Student: What is the target, and where does the binder sit on it?

Tutor: It is a DUF771 domain-containing protein. The binder, an antibody Fv, is modelled against helices and loops rich in arginine and lysine. All structures and binding effects here are predicted, not measured.

Student: The target sequence is: METTLKINPEITITLPEDKVIVDRSEYEQLKREADYRGLWDVTELKNRYHRDKEWFKRNVFSPYERELRDRIVMYPHGGKSSYLCKPIPFDDFVQSHFPEISKRAEK

The starting binder is: VH: QVQLVQSGAEVKKPGASVKVSCKAFGYTDTNVDIHWVRQAPGQGLEWVGWIYISDGDTNYAQKFQGRVTMTRDTSISTAYMELSRLRSDDTAVYYCARTAPYLPSSAGFAYWGQGTMVTVSS VL: DIQMTQSPSSVSASVGDRVTIACRASQSVEYLVNWYQQRPGKAPQLLIYAADDLASGVPSRFSGSGSGTDFTLTINSLQPEDFATYYCQQAYGLSNTFGGGTKLEIK

The two are predicted to dock like this:
Amino acid sequence: METTLKINPEITITLPEDKVIVDRSEYEQLKREADYRGLWDVTELKNRYHRDKEWFKRNVFSPYERELRDRIVMYPHGGKSSYLCKPIPFDDFVQSHFPEISKRAEK
Amino acid sequence: QVQLVQSGAEVKKPGASVKVSCKAFGYTDTNVDIHWVRQAPGQGLEWVGWIYISDGDTNYAQKFQGRVTMTRDTSISTAYMELSRLRSDDTAVYYCARTAPYLPSSAGFAYWGQGTMVTVSS
Amino acid sequence: DIQMTQSPSSVSASVGDRVTIACRASQSVEYLVNWYQQRPGKAPQLLIYAADDLASGVPSRFSGSGSGTDFTLTINSLQPEDFATYYCQQAYGLSNTFGGGTKLEIK
């Protein structure tokens, strides 16, 4: 005959400051929504950064083309095609280069 | 602070290949192009191409397409340019060059190697 | 390929003179033009980037201007060390092109 002992301990788990707990279903939905967004066009850039196509061309797309083309940004290839940006990588790029972008833009 | 050191002078015969190295010291960022520029004796500067260090992507001047190959080894901070099917008009000093750290790729070449003389003679 | 036409090919001047060197692109390169000085037997040195920004350590007697297709380098009050060859360079898009050079000689 096996005896079972049941205990109800109180356990405290401390999360690191940079971590949160979310439901797995919420996590998968957020992940799917991020993947489903596609690319940002210049209209989306204007809404998010309050700068138009010409500002981005002068201060970002032209001076950083070798870093951005076909890695983060699809460049126009003639006709009426436009710039299309990978959302998260593009925002990370702008933030990390913001001091130099801002310095040039103020000229 | 950034220093580019190139391999030594080379003497080659027509039809041979040459591989020039460019080792970076000081600042070892990988989100940078290394450019190659040559200068024939008494002539102006001629852009050969670039290699992007983090992914190895390249772009070559049309004149060199099919004859030049640029590679890099990030473990030793070294870029390479190989030019094949050499002819006498490839005789030149070959420079590697790059922009200053954190500036855009369009900001010009603040750092140059010392140059590598490649002489092609029959 | 974008061609850069540099003029004059040579110029004679005296210490204290003002010299202007021109560079024309075959199509708009926006402001993405750089200028270099080269002394005999030496690697080129960056003078000006982005049309009008002085590189670190470059004396203020050097200045650049222009946008689109027409660019100039101006040297005010020439010094003995300024007698060298000068090159413009476009950095628009994925390729680069140097101008043919301007040799600045002492009169």

How are residues named?

Tutor: Binder residues carry HC for heavy chain or LC for light chain; the others are the target's. Numbering is sequential along each chain, without an antibody scheme.

Student: Does HC Asp33 to Phe with HC Tyr52 to Phe bind more tightly or more loosely than the start?

Tutor: More loosely, by prediction. Originally HC Asp33 rests against target Arg66, and HC Tyr52 against Arg71. The variant has no reliable pose, so contacts cannot apportion blame. The start remains our baseline, the best design so far.

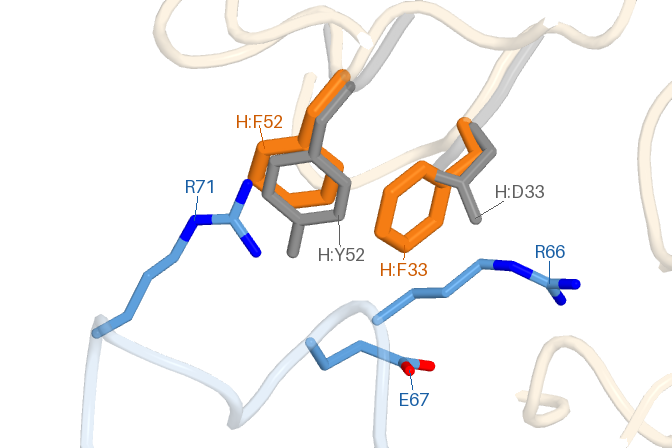
HC Asp33 to Phe and HC Tyr52 to Phe are overlaid on the earlier pose, with old side chains gray, new ones orange, and target Arg66, Glu67 and Arg71 blue. The close-ups each come from a single predicted structure, whose polar contacts are dashed; a bond that most other predictions lack is treated as absent in the text.

Student: Is HC Asp33 to Phe alone bad news for binding?

Tutor: Yes, predicted binding weakens, again without a trustworthy pose. In this baseline, Arg66 may depend on having that acid nearby.

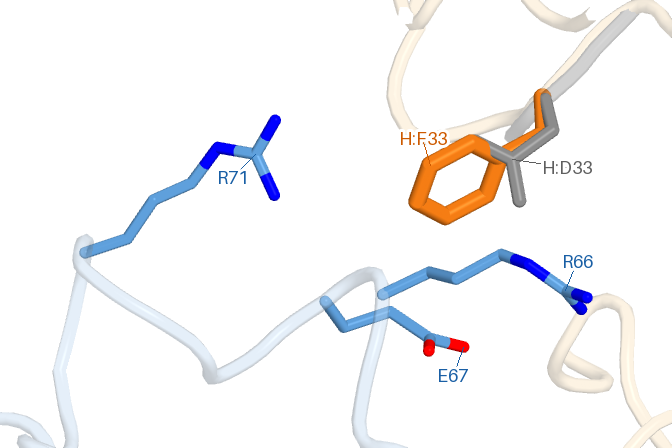
HC Asp33 to Phe is overlaid on the earlier pose beside target Arg66, Glu67 and Arg71.

Student: Does LC Asn96 to Asp lose or gain affinity?

Tutor: It gains a great deal of predicted affinity and becomes the baseline. In CDR-L3, a hydrogen bond to Arg66 becomes a salt bridge, and adding charge with little change in shape probably explains the gain. HC Tyr52 also picks up Glu67, while Arg66 loses its packing with HC Asp33 and its hydrogen bond from the HC Ser105 backbone.

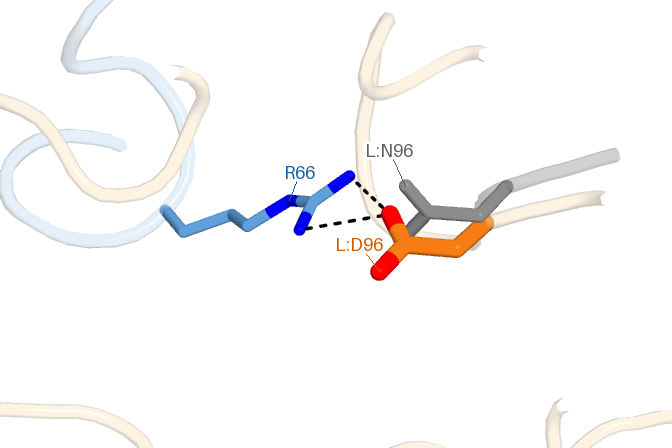
LC Asn96 to Asp is shown with target Arg66.

Student: How would HC Leu103 to Asp change engagement with the target?

Tutor: It sharply weakens modelled engagement. This CDR-H3 leucine lies against Glu100. No dependable pose emerges, but an acid there would plausibly repel the glutamate.

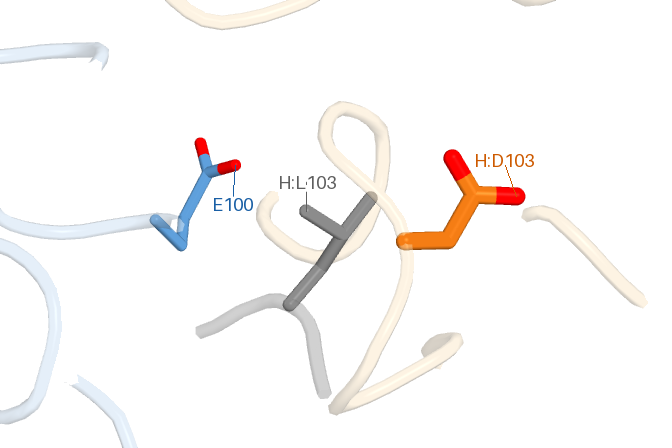
HC Leu103 to Asp is overlaid on the earlier pose beside target Glu100.

Student: Is binding tighter or looser with HC Ser106 to Glu and LC Tyr31 to Leu?

Tutor: Far looser, as computed. HC Ser106 touches Pro63 and hydrogen-bonds to its backbone; LC Tyr31 bonds to the Arg58 backbone and lies against Arg58 and Arg104. The variant sits differently, with HC Glu106 on Leu84 and LC Leu31 on Asp70, Arg71 and Met74. Either mutation could have dislodged it.

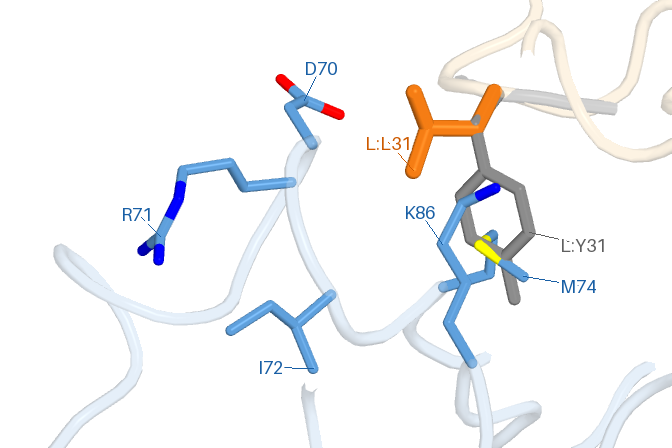
LC Tyr31 to Leu is shown near target Asp70, Arg71 and Met74, with the old binder overlaid on the variant's pose.

Student: Is LC Asp52 to Glu bad news?

Tutor: Neither good nor bad: predicted binding is about the same, so the baseline stays. The CDR-L2 aspartate forms salt bridges with Arg104 and Lys107, whereas glutamate finds no lasting partner. Perhaps LC Asp53, which pairs with both in the baseline, suffices.

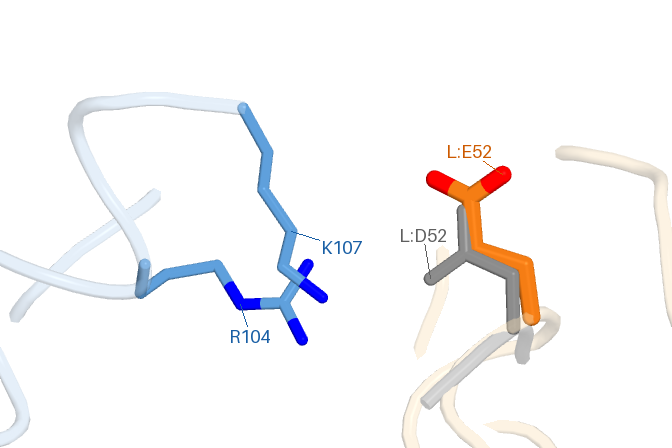
LC Asp52 to Glu appears with target Arg104 and Lys107.

Student: Does LC Glu30 to Gln with LC Tyr31 to Asn gain or lose affinity?

Tutor: It loses heavily in the prediction. In CDR-L1, LC Glu30 makes a salt bridge with Lys57 and a hydrogen bond with Ser62. The mutations remove that charge and the ring lying against Arg58 and Arg104. The new pose is uncertain, and their effects cannot be separated.

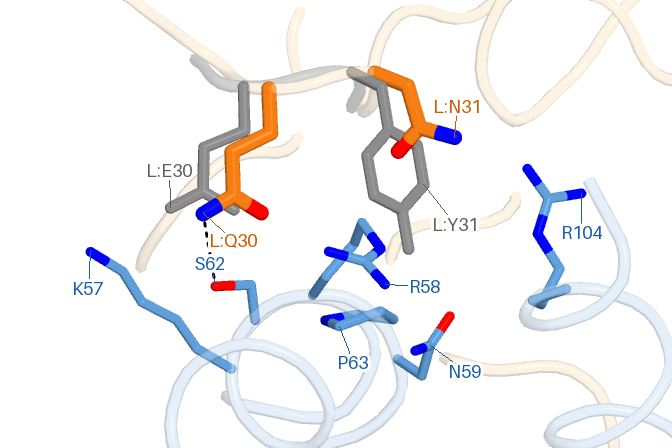
LC Glu30 to Gln and LC Tyr31 to Asn appear near target Lys57, Arg58, Ser62 and Arg104.

Student: What does HC Ser105 to Arg do to engagement?

Tutor: It weakens predicted engagement. This CDR-H3 serine hydrogen-bonds to Glu67 through both side chain and backbone. Arginine keeps the backbone bond and adds one to the Arg66 backbone, but loses the side-chain bond to Glu67 and brings positive charge near Arg71. HC Tyr52, HC Leu103 and HC Pro104 also lose some packing, suggesting crowding as well as repulsion.

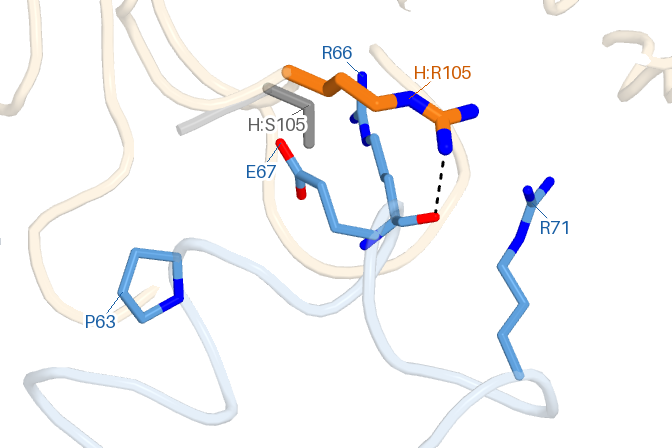
HC Ser105 to Arg is shown with target Pro63, Arg66, Glu67 and Arg71.

Student: Does LC Tyr49 to Arg with LC Ala91 to Leu tighten or loosen binding?

Tutor: It is predicted to loosen it greatly. LC Tyr49, in the framework, grazes Glu100 and Lys103, while the LC Ala91 backbone hydrogen-bonds to Arg66. Charge near Lys103 or bulk near Arg66 could be responsible, but there is no reliable pose to tell us.

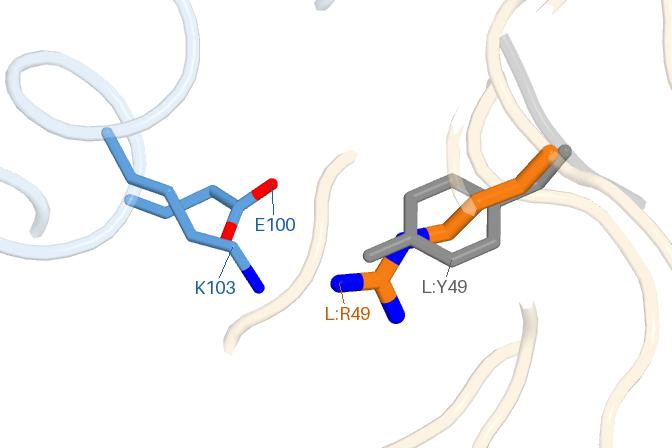
LC Tyr49 to Arg appears with target Glu100 and Lys103.

Student: Is HC Asp55 to Trp bad news for binding?

Tutor: Yes, computed binding falls. A CDR-H2 salt bridge with Arg71 gives way to packing, and HC Tyr52 loses Glu67. A large ring apparently cannot replace the charge.

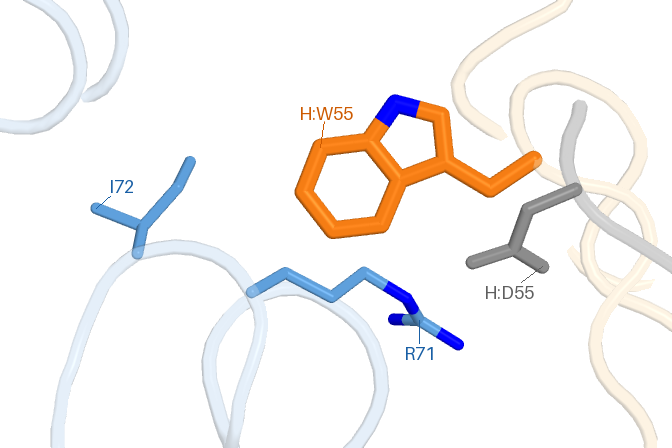
HC Asp55 to Trp is shown with target Arg71 and Ile72.

Student: Does HC Tyr102 to Thr with LC Tyr92 to His lose or gain affinity?

Tutor: It gains predicted affinity, and both mutations join the baseline. HC Tyr102 skims Tyr64, His97 and Glu100, and threonine skims only Glu100. LC Tyr92 brushes Ser62 and Arg66, and histidine only Arg66. These faint contacts do not explain the gain, and neither mutation can take the credit alone.

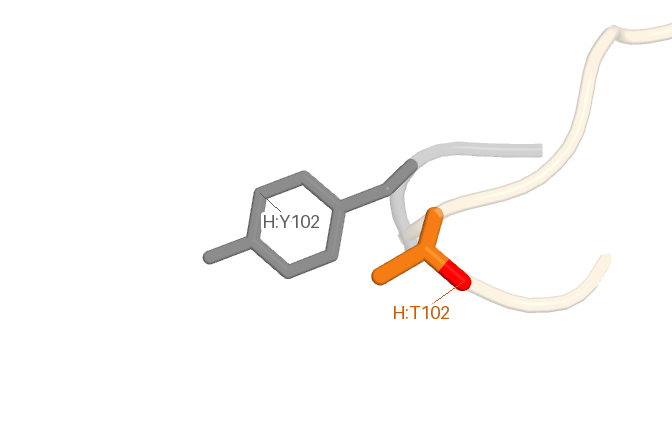
HC Tyr102 to Thr is shown with no target residue near enough to draw.

Student: Does the design with HC Ser105 to Lys bind more tightly or more loosely than this baseline?

Tutor: More loosely, by prediction. Like arginine, lysine gives up the side-chain hydrogen bond to Glu67 and puts positive charge near Arg71. HC Asp57 loses its salt bridge with Arg71, and HC Leu103 loses Glu100. Long, basic residues seem unsuited here.

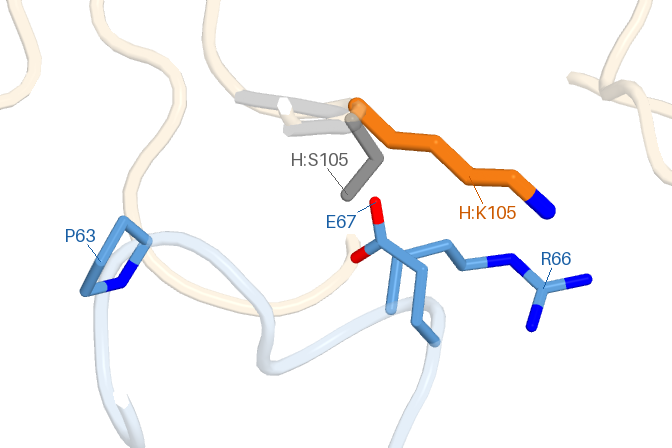
HC Ser105 to Lys appears with target Pro63, Arg66 and Glu67.

Student: How would HC Asp33 to Phe change engagement on the current baseline?

Tutor: It strengthens modelled engagement and is carried forward. The CDR-H1 aspartate now hardly reaches Arg66, whereas phenylalanine lies against Arg66 and Glu67. Meanwhile Arg104 loses its hydrogen bond with the LC Ala50 backbone and its salt bridge with LC Asp52.

Student: Why does the same mutation fare differently this time?

Tutor: Possibly LC Asp96 now satisfies the charge of Arg66, freeing HC position 33 for packing. That is an inference, since HC Thr102 and LC His92 are also new.

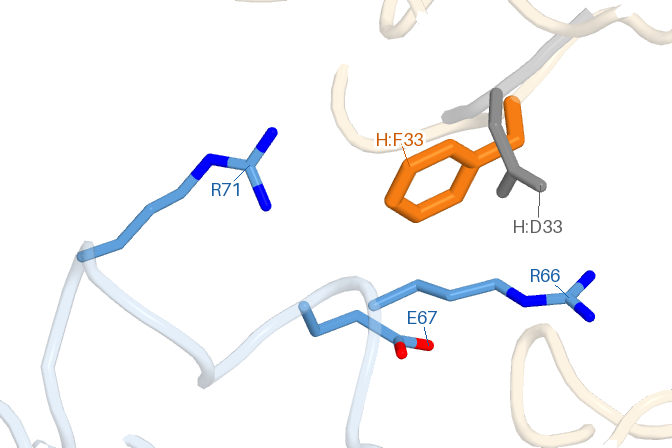
HC Asp33 to Phe is shown with target Arg66, Glu67 and Arg71.

Student: With HC Phe33 in the baseline, is LC Ala50 to Glu bad news?

Tutor: Yes, expected binding drops. Alanine only grazes Arg104. Glutamate forms a salt bridge with it, and HC Pro104 gains contact there, but LC Asp53 loses its own bridge to Arg104. The acids may compete for one partner.

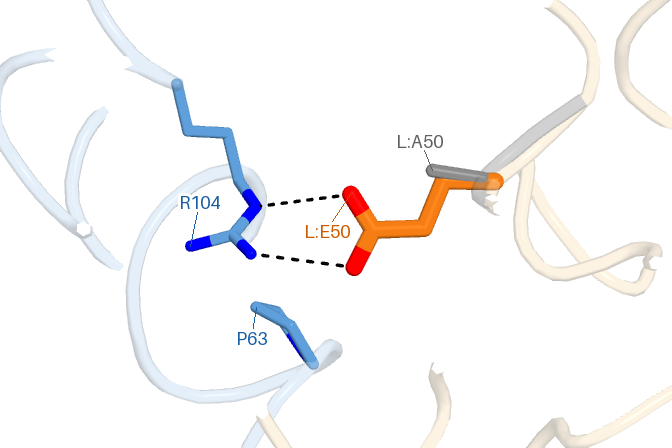
LC Ala50 to Glu appears with target Pro63 and Arg104.

Student: Does LC Tyr49 to Glu gain or lose affinity?

Tutor: Neither, by prediction, and the baseline stays. Tyrosine only brushes Lys103 and Arg104, and glutamate holds no stable contact, although HC Ser106 gains a backbone-to-backbone hydrogen bond with Pro63.

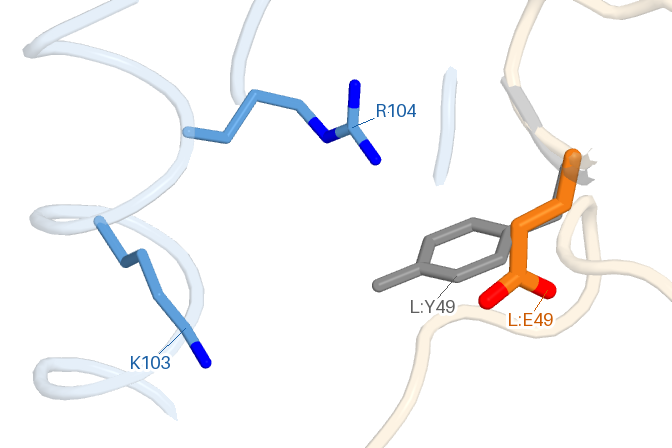
LC Tyr49 to Glu is shown with target Lys103 and Arg104.

Student: Which design is best overall?

Tutor: The one carrying HC Asp33 to Phe, HC Tyr102 to Thr, LC Tyr92 to His and LC Asn96 to Asp. It has a confidently modelled interface and far better predicted binding than the start.

Its sequence is: VH: QVQLVQSGAEVKKPGASVKVSCKAFGYTDTNVFIHWVRQAPGQGLEWVGWIYISDGDTNYAQKFQGRVTMTRDTSISTAYMELSRLRSDDTAVYYCARTAPTLPSSAGFAYWGQGTMVTVSS VL: DIQMTQSPSSVSASVGDRVTIACRASQSVEYLVNWYQQRPGKAPQLLIYAADDLASGVPSRFSGSGSGTDFTLTINSLQPEDFATYYCQQAHGLSDTFGGGTKLEIK

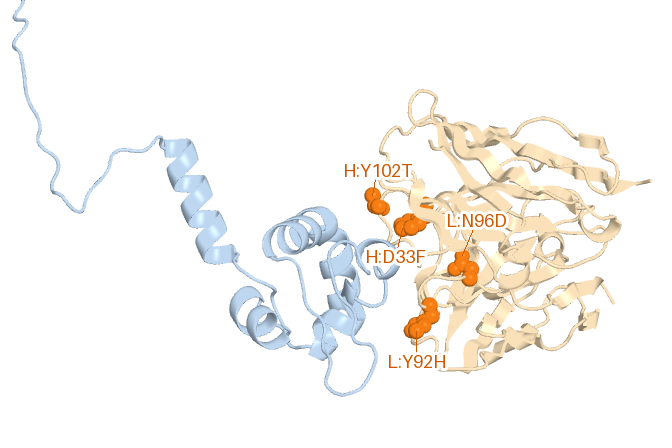
The final complex shows the target pale blue, the binder pale orange, and side chains differing from the start as orange spheres.

Student: What does this target want from a binder?

Tutor: The predictions favor well-placed acids: LC Asp96 at Arg66, HC Asp55 and HC Asp57 at Arg71, and LC Asp53 at Arg104 and Lys107. With Arg66 paired and held by CDR-L3 backbone bonds, they favor aromatic HC Phe33 beside it. They also favor hydrophobic HC Leu103 and small, polar HC Ser105. Keeping HC Ser106, LC Glu30, LC Tyr31 and LC Ala91 looks prudent, though that evidence comes from paired mutations. The predictions disfavor positive charge near Arg71, an acid at HC position 103 against Glu100, and another acid crowding Arg104.